The target is N5-carboxyaminoimidazole ribonucleotide mutase.

Target sequence: MHTHQHPAVGIIMGSKSDLPIMEDAIKILKELGVNIEVSIVSAHRTPERMFDYAQNAASRGIKVIIAGAGGAAHLPGMVASITHLPVIGVPVKSSNSIDGWDSILSILQMPNGIPVATVALNAAKNAGLLAAQILATSNEQLAQNILNFKKELKEKIEHTAEEVENMKF

Starting binder sequence: GMTREEQLEFLIKAYEEAKKYGDDFRIYYDAEKDLWYVRLISLPGEPEFVLNEENYDRFLEVLKANQ

Backbone model:
Amino acid sequence: MHTHQHPAVGIIMGSKSDLPIMEDAIKILKELGVNIEVSIVSAHRTPERMFDYAQNAASRGIKVIIAGAGGAAHLPGMVASITHLPVIGVPVKSSNSIDGWDSILSILQMPNGIPVATVALNAAKNAGLLAAQILATSNEQLAQNILNFKKELKEKIEHTAEEVENMKF
Amino acid sequence: GMTREEQLEFLIKAYEEAKKYGDDFRIYYDAEKDLWYVRLISLPGEPEFVLNEENYDRFLEVLKANQ
Repeated sequence: MHTHQHPAVGIIMGSKSDLPIMEDAIKILKELGVNIEVSIVSAHRTPERMFDYAQNAASRGIKVIIAGAGGAAHLPGMVASITHLPVIGVPVKSSNSIDGWDSILSILQMPNGIPVATVALNAAKNAGLLAAQILATSNEQLAQNILNFKKELKEKIEHTAEEVENMKF
Repeated sequence: GMTREEQLEFLIKAYEEAKKYGDDFRIYYDAEKDLWYVRLISLPGEPEFVLNEENYDRFLEVLKANQ
């Protein structure tokens, strides 16, 4: 029995240790009013679950997948190779990483035909914003929510600039 | 009602407990209702709970009963 609306964005990560980074995507999508599904899907330890996720996410209503991974960050590319949905990759600096470079390169260096839209190291908030922007191309209310977010960001920056100008040294 | 940050902390706790029991689950946010749900996808009937303080003990009981 379903008691929630269909998710529009699926957020996956290879380990619970990625969640502190990936929660920035969760927070911004919630703020923008987007239905979300969150799941841990290990490419190496639960490959059957990863394969099932990639094949069936669209049937649950998901339009965009955000995939976070650190180290040998194979999850985004593996999901992208199976699904027709756009995949946004979040490289995560993990305890197994070489300052995050391995995470970045593992996600970026996908062969032609299997794209992953990759954000900066640990930049899960921008992955959330990009997912929302993709959805907003066909959702006018979400487009307005994003414009409001940008307006509030501009106002916060202008306020901070005023505070710095008014500081006494 | 729980604040946004309290809801996220509760989400993290629920995740950690479910992993202890090796269960497959998904967590959903319904923007219209402003509610979080957990669905235990490896169990028969895929039971689904609103993720809040009121249901947390029941969520744990379902996880434990299916060890």

All structures and binding outcomes here are computed predictions, not measurements.

## Candidate 1

The binder changes I to R at position 27, a strand residue whose backbone hydrogen-bonds to that of target V38. Is predicted binding stronger or weaker?

Result: Weaker. The starting design remains the reference, meaning the best design so far, on which each change is made. No reliable bound arrangement emerges; arginine may be too long or polar here.

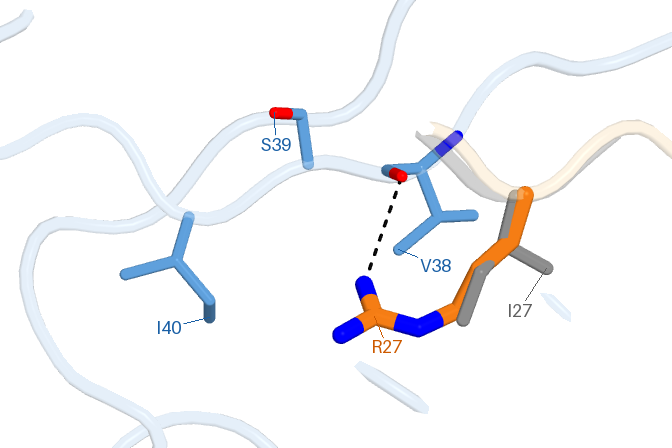
I to R at position 27 beside target V38, S39 and I40, with the old side chain gray, the new one orange and target residues blue. Throughout, dashed lines are the polar contacts of just the one model drawn; the text follows the consensus of the predictions, so the two can differ.

## Candidate 2

Binder D34 forms a salt bridge with target K30. Does D to W at position 34 strengthen or weaken the modelled complex?

Result: Weakens it. The binder cannot be placed with confidence, but losing the charge pair is a plausible cause.

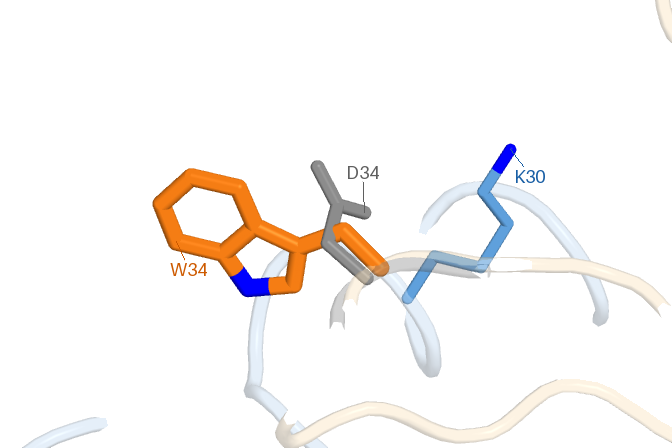
D to W at position 34, with target K30.

## Candidate 3

Binder R4, in the first helix, lies against the similarly charged target K30. Does R to T at position 4 give better predicted affinity than the reference has?

Result: Yes, and this becomes the reference. Threonine hydrogen-bonds to target K30, while binder E5 gains a salt bridge to target K27. Relief of charge repulsion probably helps.

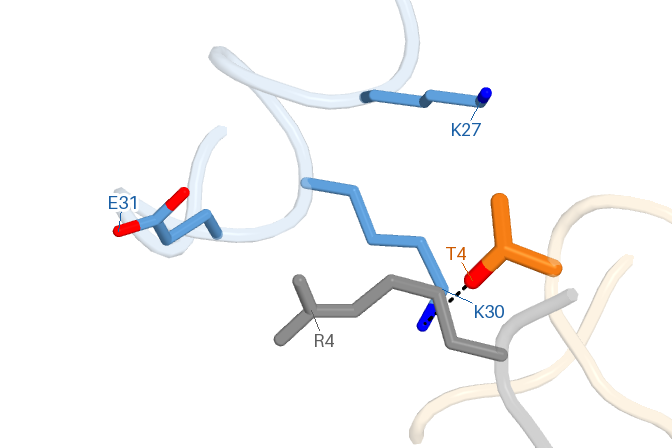
R to T at position 4, with target K27, K30 and E31.

## Candidate 4

Binder Y29 rests on target K30 and I36, pairing backbones with the latter. How does Y to E at position 29 look for binding?

Result: Very poor; predicted binding deteriorates sharply. The bound structure is uncertain, but glutamate likely cannot replace the ring's broad packing surface.

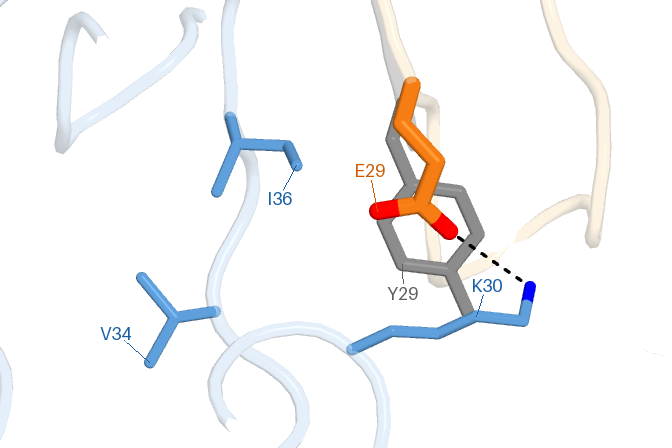
Y to E at position 29, with target K30, V34 and I36.

## Candidate 5

Binder R26, on the first strand, touches target E37 and the positively charged R60. With R to D at position 26, is predicted binding stronger or weaker?

Result: Weaker. Aspartate hydrogen-bonds to target S39 and pairs with target R49, but binder D24 loses its own bridge to that arginine. This loss and repulsion from target E37 may outweigh the gains.

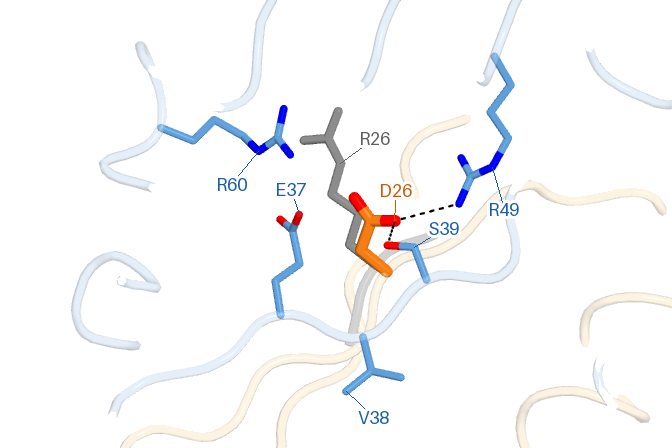
R to D at position 26, with target E37, S39, R49 and R60.

## Candidate 6

Binder Y15, in the first helix, contacts target I40. Does Y to F at position 15 strengthen or weaken the modelled complex?

Result: Strengthens it, making this the reference. Phenylalanine reaches target L19 and V38 as well as I40. Without the hydroxyl, the ring seems better suited to this hydrophobic patch.

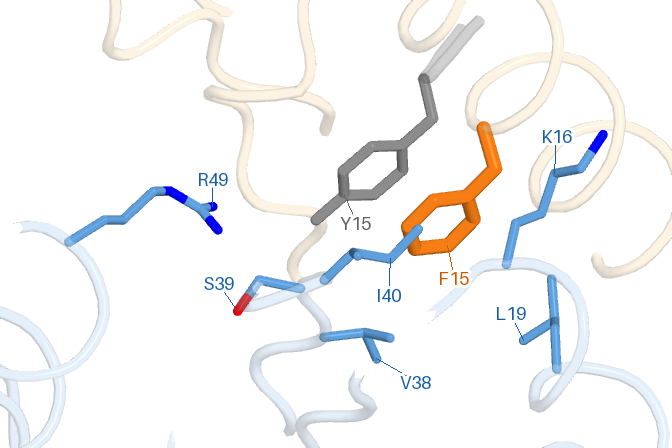
Y to F at position 15, with target L19, V38 and I40.

## Candidate 7

Binder R39, on the second strand, has no consistent target partner in the reference. Does R to E at position 39 improve predicted affinity?

Result: No, it is poorer. Glutamate only grazes target H2, and binder D23 loses a backbone hydrogen bond to target R49. These contacts offer no clear explanation.

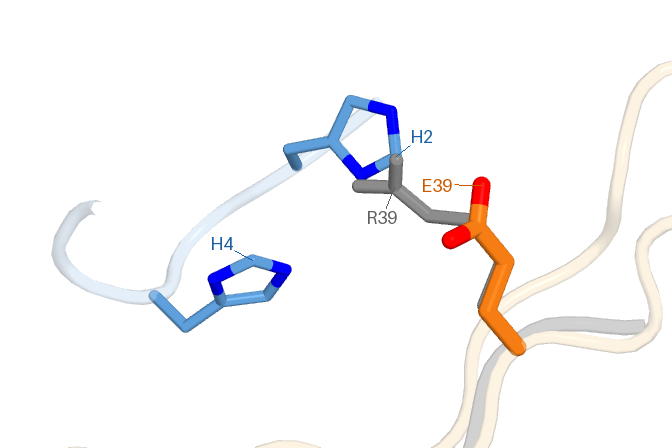
R to E at position 39, with target H2 and H4.

## Candidate 8

Binder Y28, on the first strand, lies against target H4, P7 and E37, hydrogen-bonding to the last. How does Y to L at position 28 look?

Result: Poor; predicted binding declines. Leucine still touches target P7 and E37 but loses H4 and the hydrogen bond, suggesting that a purely nonpolar side chain falls short here.

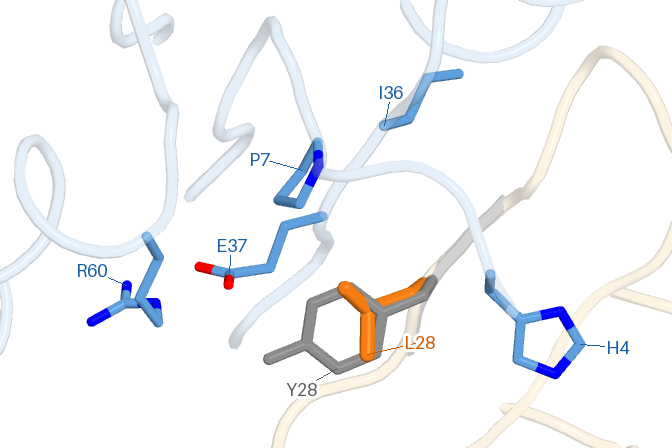
Y to L at position 28, with target H4, P7 and E37.

## Candidate 9

Binder I27 pairs backbones with target V38. Which word fits predicted binding after I to T at position 27: stronger or weaker?

Result: Weaker. The pairing survives, but binder T4 and E5 lose their links to target K30 and K27. Since arginine also fares worse, a hydrophobic residue here may help seat the binder.

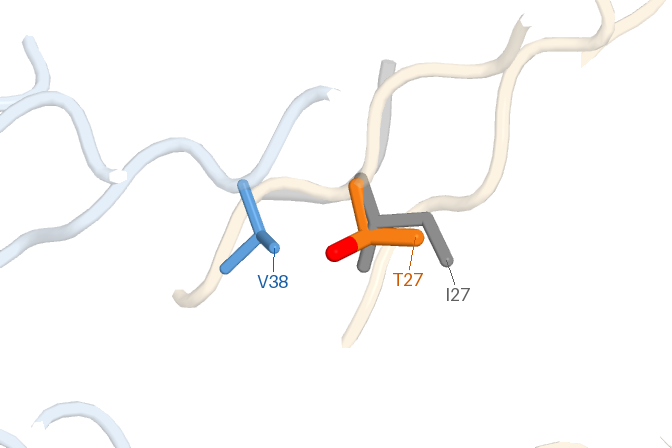
I to T at position 27, with target V38.

## Candidate 10

The backbone of binder F25, on the first strand, hydrogen-bonds to target R49. Does F to I at position 25 strengthen or weaken the modelled complex?

Result: Strengthens it, and the change joins the reference. Isoleucine loses that bond and only brushes target S39, so contacts do not explain the gain. Its preference for strands might contribute.

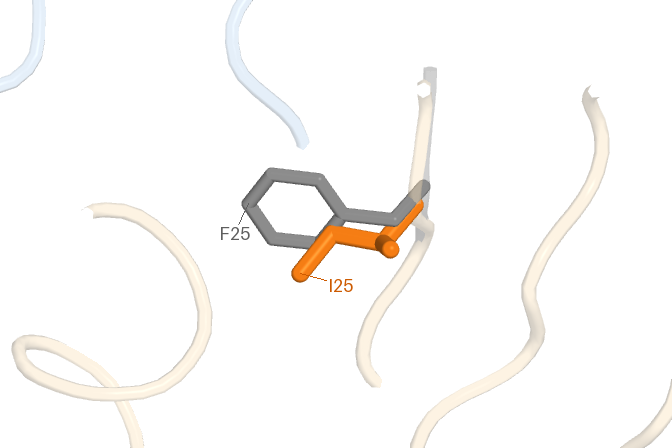
F to I at position 25, with no target residue near enough to draw.

## Candidate 11

Binder F15 now covers target V38, S39 and I40. Does F to N at position 15 give better predicted affinity?

Result: No, far poorer. Asparagine scarcely reaches target I40. The small polar side chain probably leaves the hydrophobic patch uncovered.

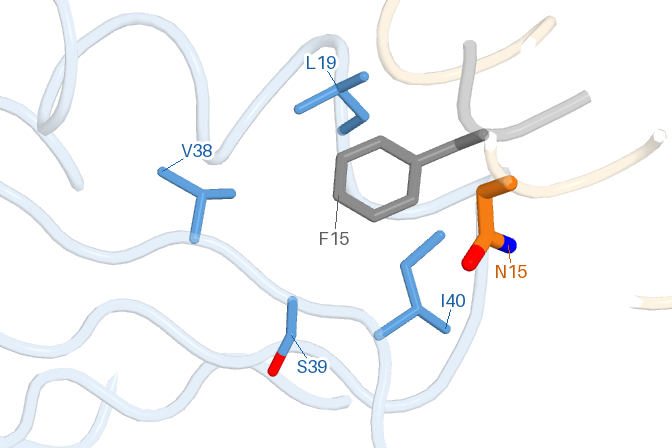
F to N at position 15, with target L19, V38, S39 and I40.

## Candidate 12

Binder W36, on the second strand, leans on target I26. How does W to F at position 36 look?

Result: Unremarkable, with predicted binding about unchanged, so the reference stays. The binder shifts, and phenylalanine meets target K30. New contacts, including a salt bridge from binder D23 to target K16, may offset losses at binder T4 and L8.

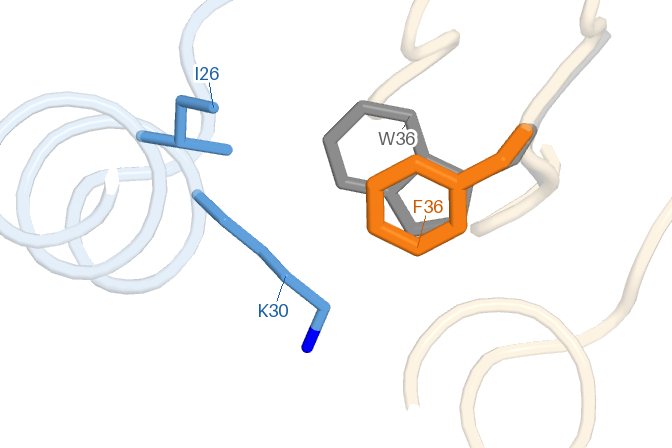
W to F at position 36, with target I26 and K30.

## Candidate 13

Binder F15 sits against target V38, S39 and I40. With F to Y at position 15, is predicted binding stronger or weaker?

Result: Weaker. Tyrosine retains only target I40. This agrees with candidate 6: the hydroxyl appears to hinder close packing.

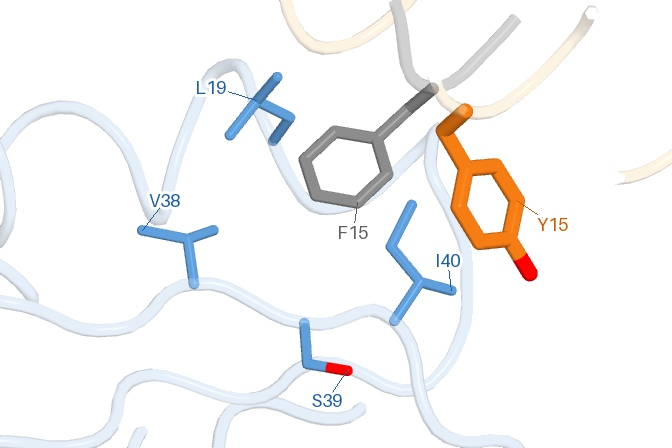
F to Y at position 15, with target L19, V38, S39 and I40.

## Candidate 14

Binder L8, in the first helix, touches target E23, I26 and K27. Does L to K at position 8 strengthen or weaken the modelled complex?

Result: Weakens it greatly. Lysine forms a salt bridge with target E23 but leaves I26 and K27. The charge pair apparently cannot repay the lost nonpolar packing.

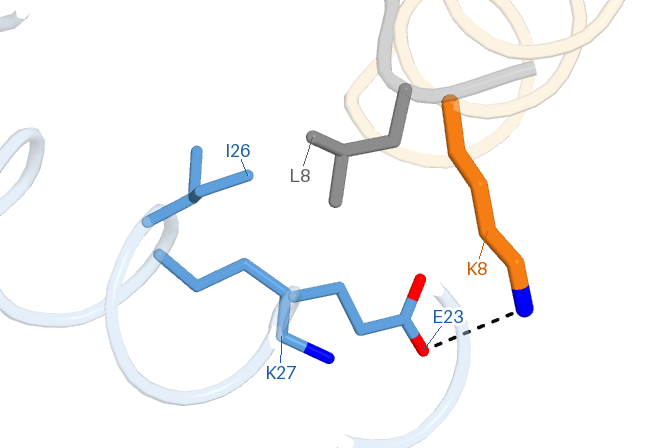
L to K at position 8, with target E23, I26 and K27.

## Candidate 15

Binder I12, one helical turn along, contacts target L19. Does I to R at position 12 give better predicted affinity than the reference has?

Result: Yes, and this becomes the reference. Arginine trades that contact for a salt bridge with target E23. A positive charge probably works here because it reaches the glutamate without replacing binder L8.

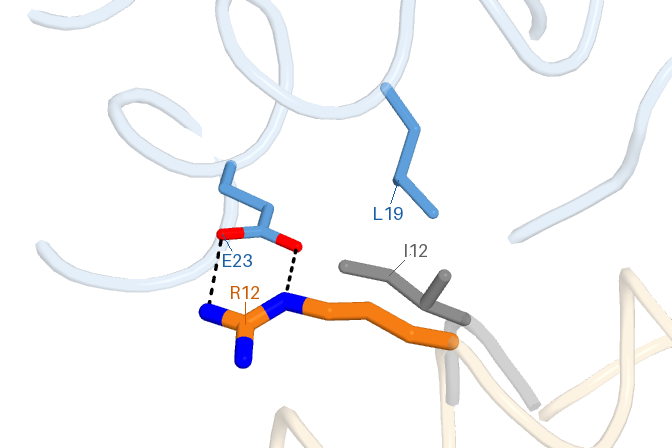
I to R at position 12, with target L19 and E23.

## Candidate 16

Binder Y28 touches target H4 and P7 and hydrogen-bonds to target E37. How does Y to N at position 28 look?

Result: Neutral; predicted binding is about equal, and tyrosine stays. Asparagine keeps contact with target H4 and E37. Its polarity and hold on the histidine may explain why it is tolerated where leucine is not.

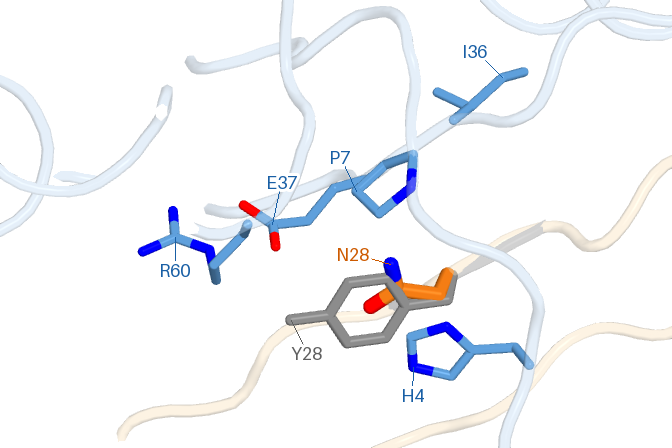
Y to N at position 28, with target H4, P7 and E37.

## Candidate 17

Binder E16, in the first helix, forms a salt bridge with target K16. With E to Q at position 16, is predicted binding stronger or weaker?

Result: Neither; it is about equal, and the reference stands. Glutamine still lies against the lysine, suggesting that the charge pair adds little.

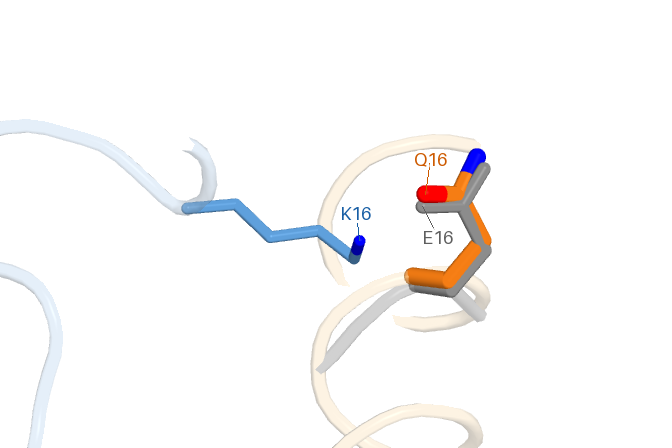
E to Q at position 16, with target K16.

## Candidate 18

Binder L60, in the second helix, makes no lasting target contact. Does L to M at position 60 strengthen or weaken the modelled complex?

Result: Does neither, so leucine stays. Methionine finds no regular partner either, which likely explains the lack of effect.

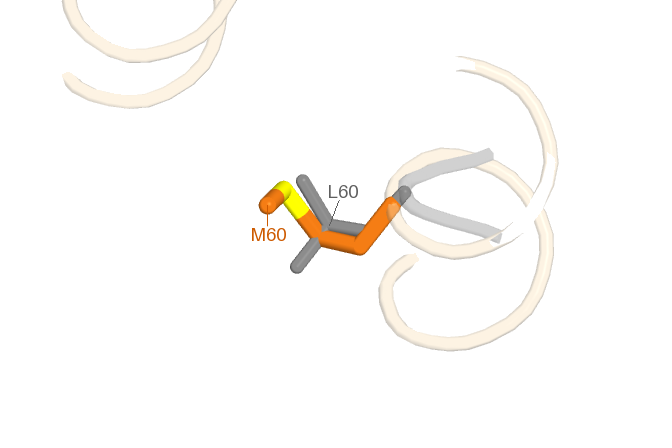
L to M at position 60, with no target residue close enough to show.

## Candidate 19

Binder E46 sits in a loop without a stable target contact. Does E to L at position 46 improve predicted affinity?

Result: No, it is about equal, and the change is dropped. Leucine also lacks a steady partner. Binder D24 loses target R49 while the backbone of binder G22 gains it, so the rearrangements may cancel.

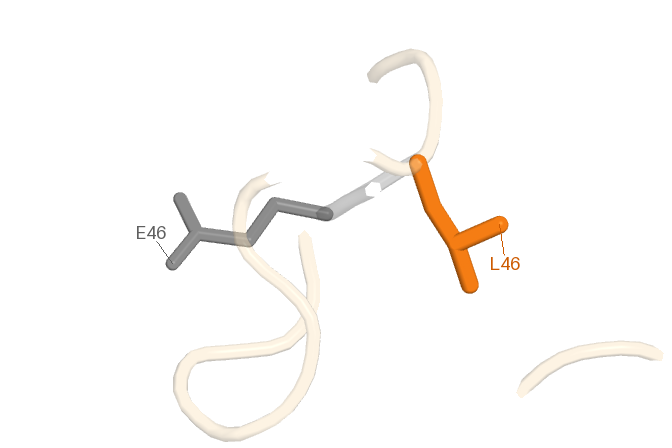
E to L at position 46, with no target residue within drawing range.

## The best design

Candidate 15 is best overall, with predicted binding far better than the start's. It carries R to T at position 4, I to R at position 12, Y to F at position 15 and F to I at position 25.

Final binder sequence: GMTTEEQLEFLRKAFEEAKKYGDDIRIYYDAEKDLWYVRLISLPGEPEFVLNEENYDRFLEVLKANQ

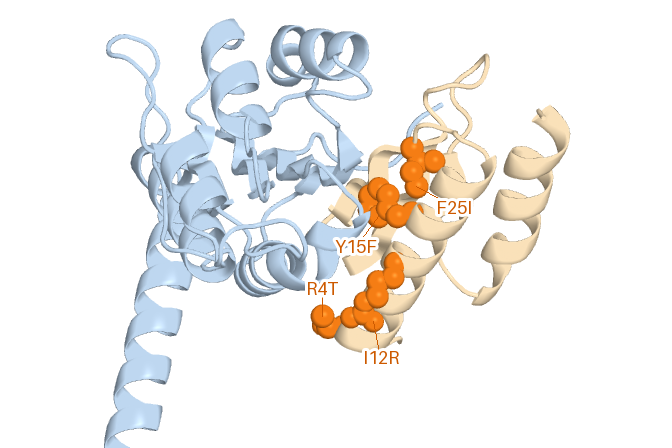
The final complex, with the target pale blue, the binder pale orange and side chains that differ from the start as orange spheres.

## What this target wants

The predictions favor a binder strand that pairs with target I36 and V38, carrying hydrophobic isoleucine at position 27 and, especially, tyrosine at 29. Nearby, they prefer isoleucine to phenylalanine at 25, arginine to aspartate at 26, and tyrosine or asparagine to leucine at 28.

Along the binder's first helix, they favor nonpolar packing from L8 and F15, a small neutral hydrogen-bonding residue at 4 beside target K30, and arginine at 12 facing target E23. Binder D34, paired with target K30, is worth keeping, as is binder R39, for less clear reasons. Binder positions 16, 36, 46 and 60 each tolerate the one change tried.

The predictions argue against placing like charges beside target K30 or E37, and most strongly against trading the packing at binder positions 8, 15 or 29 for charged or small polar side chains, even when a salt bridge results.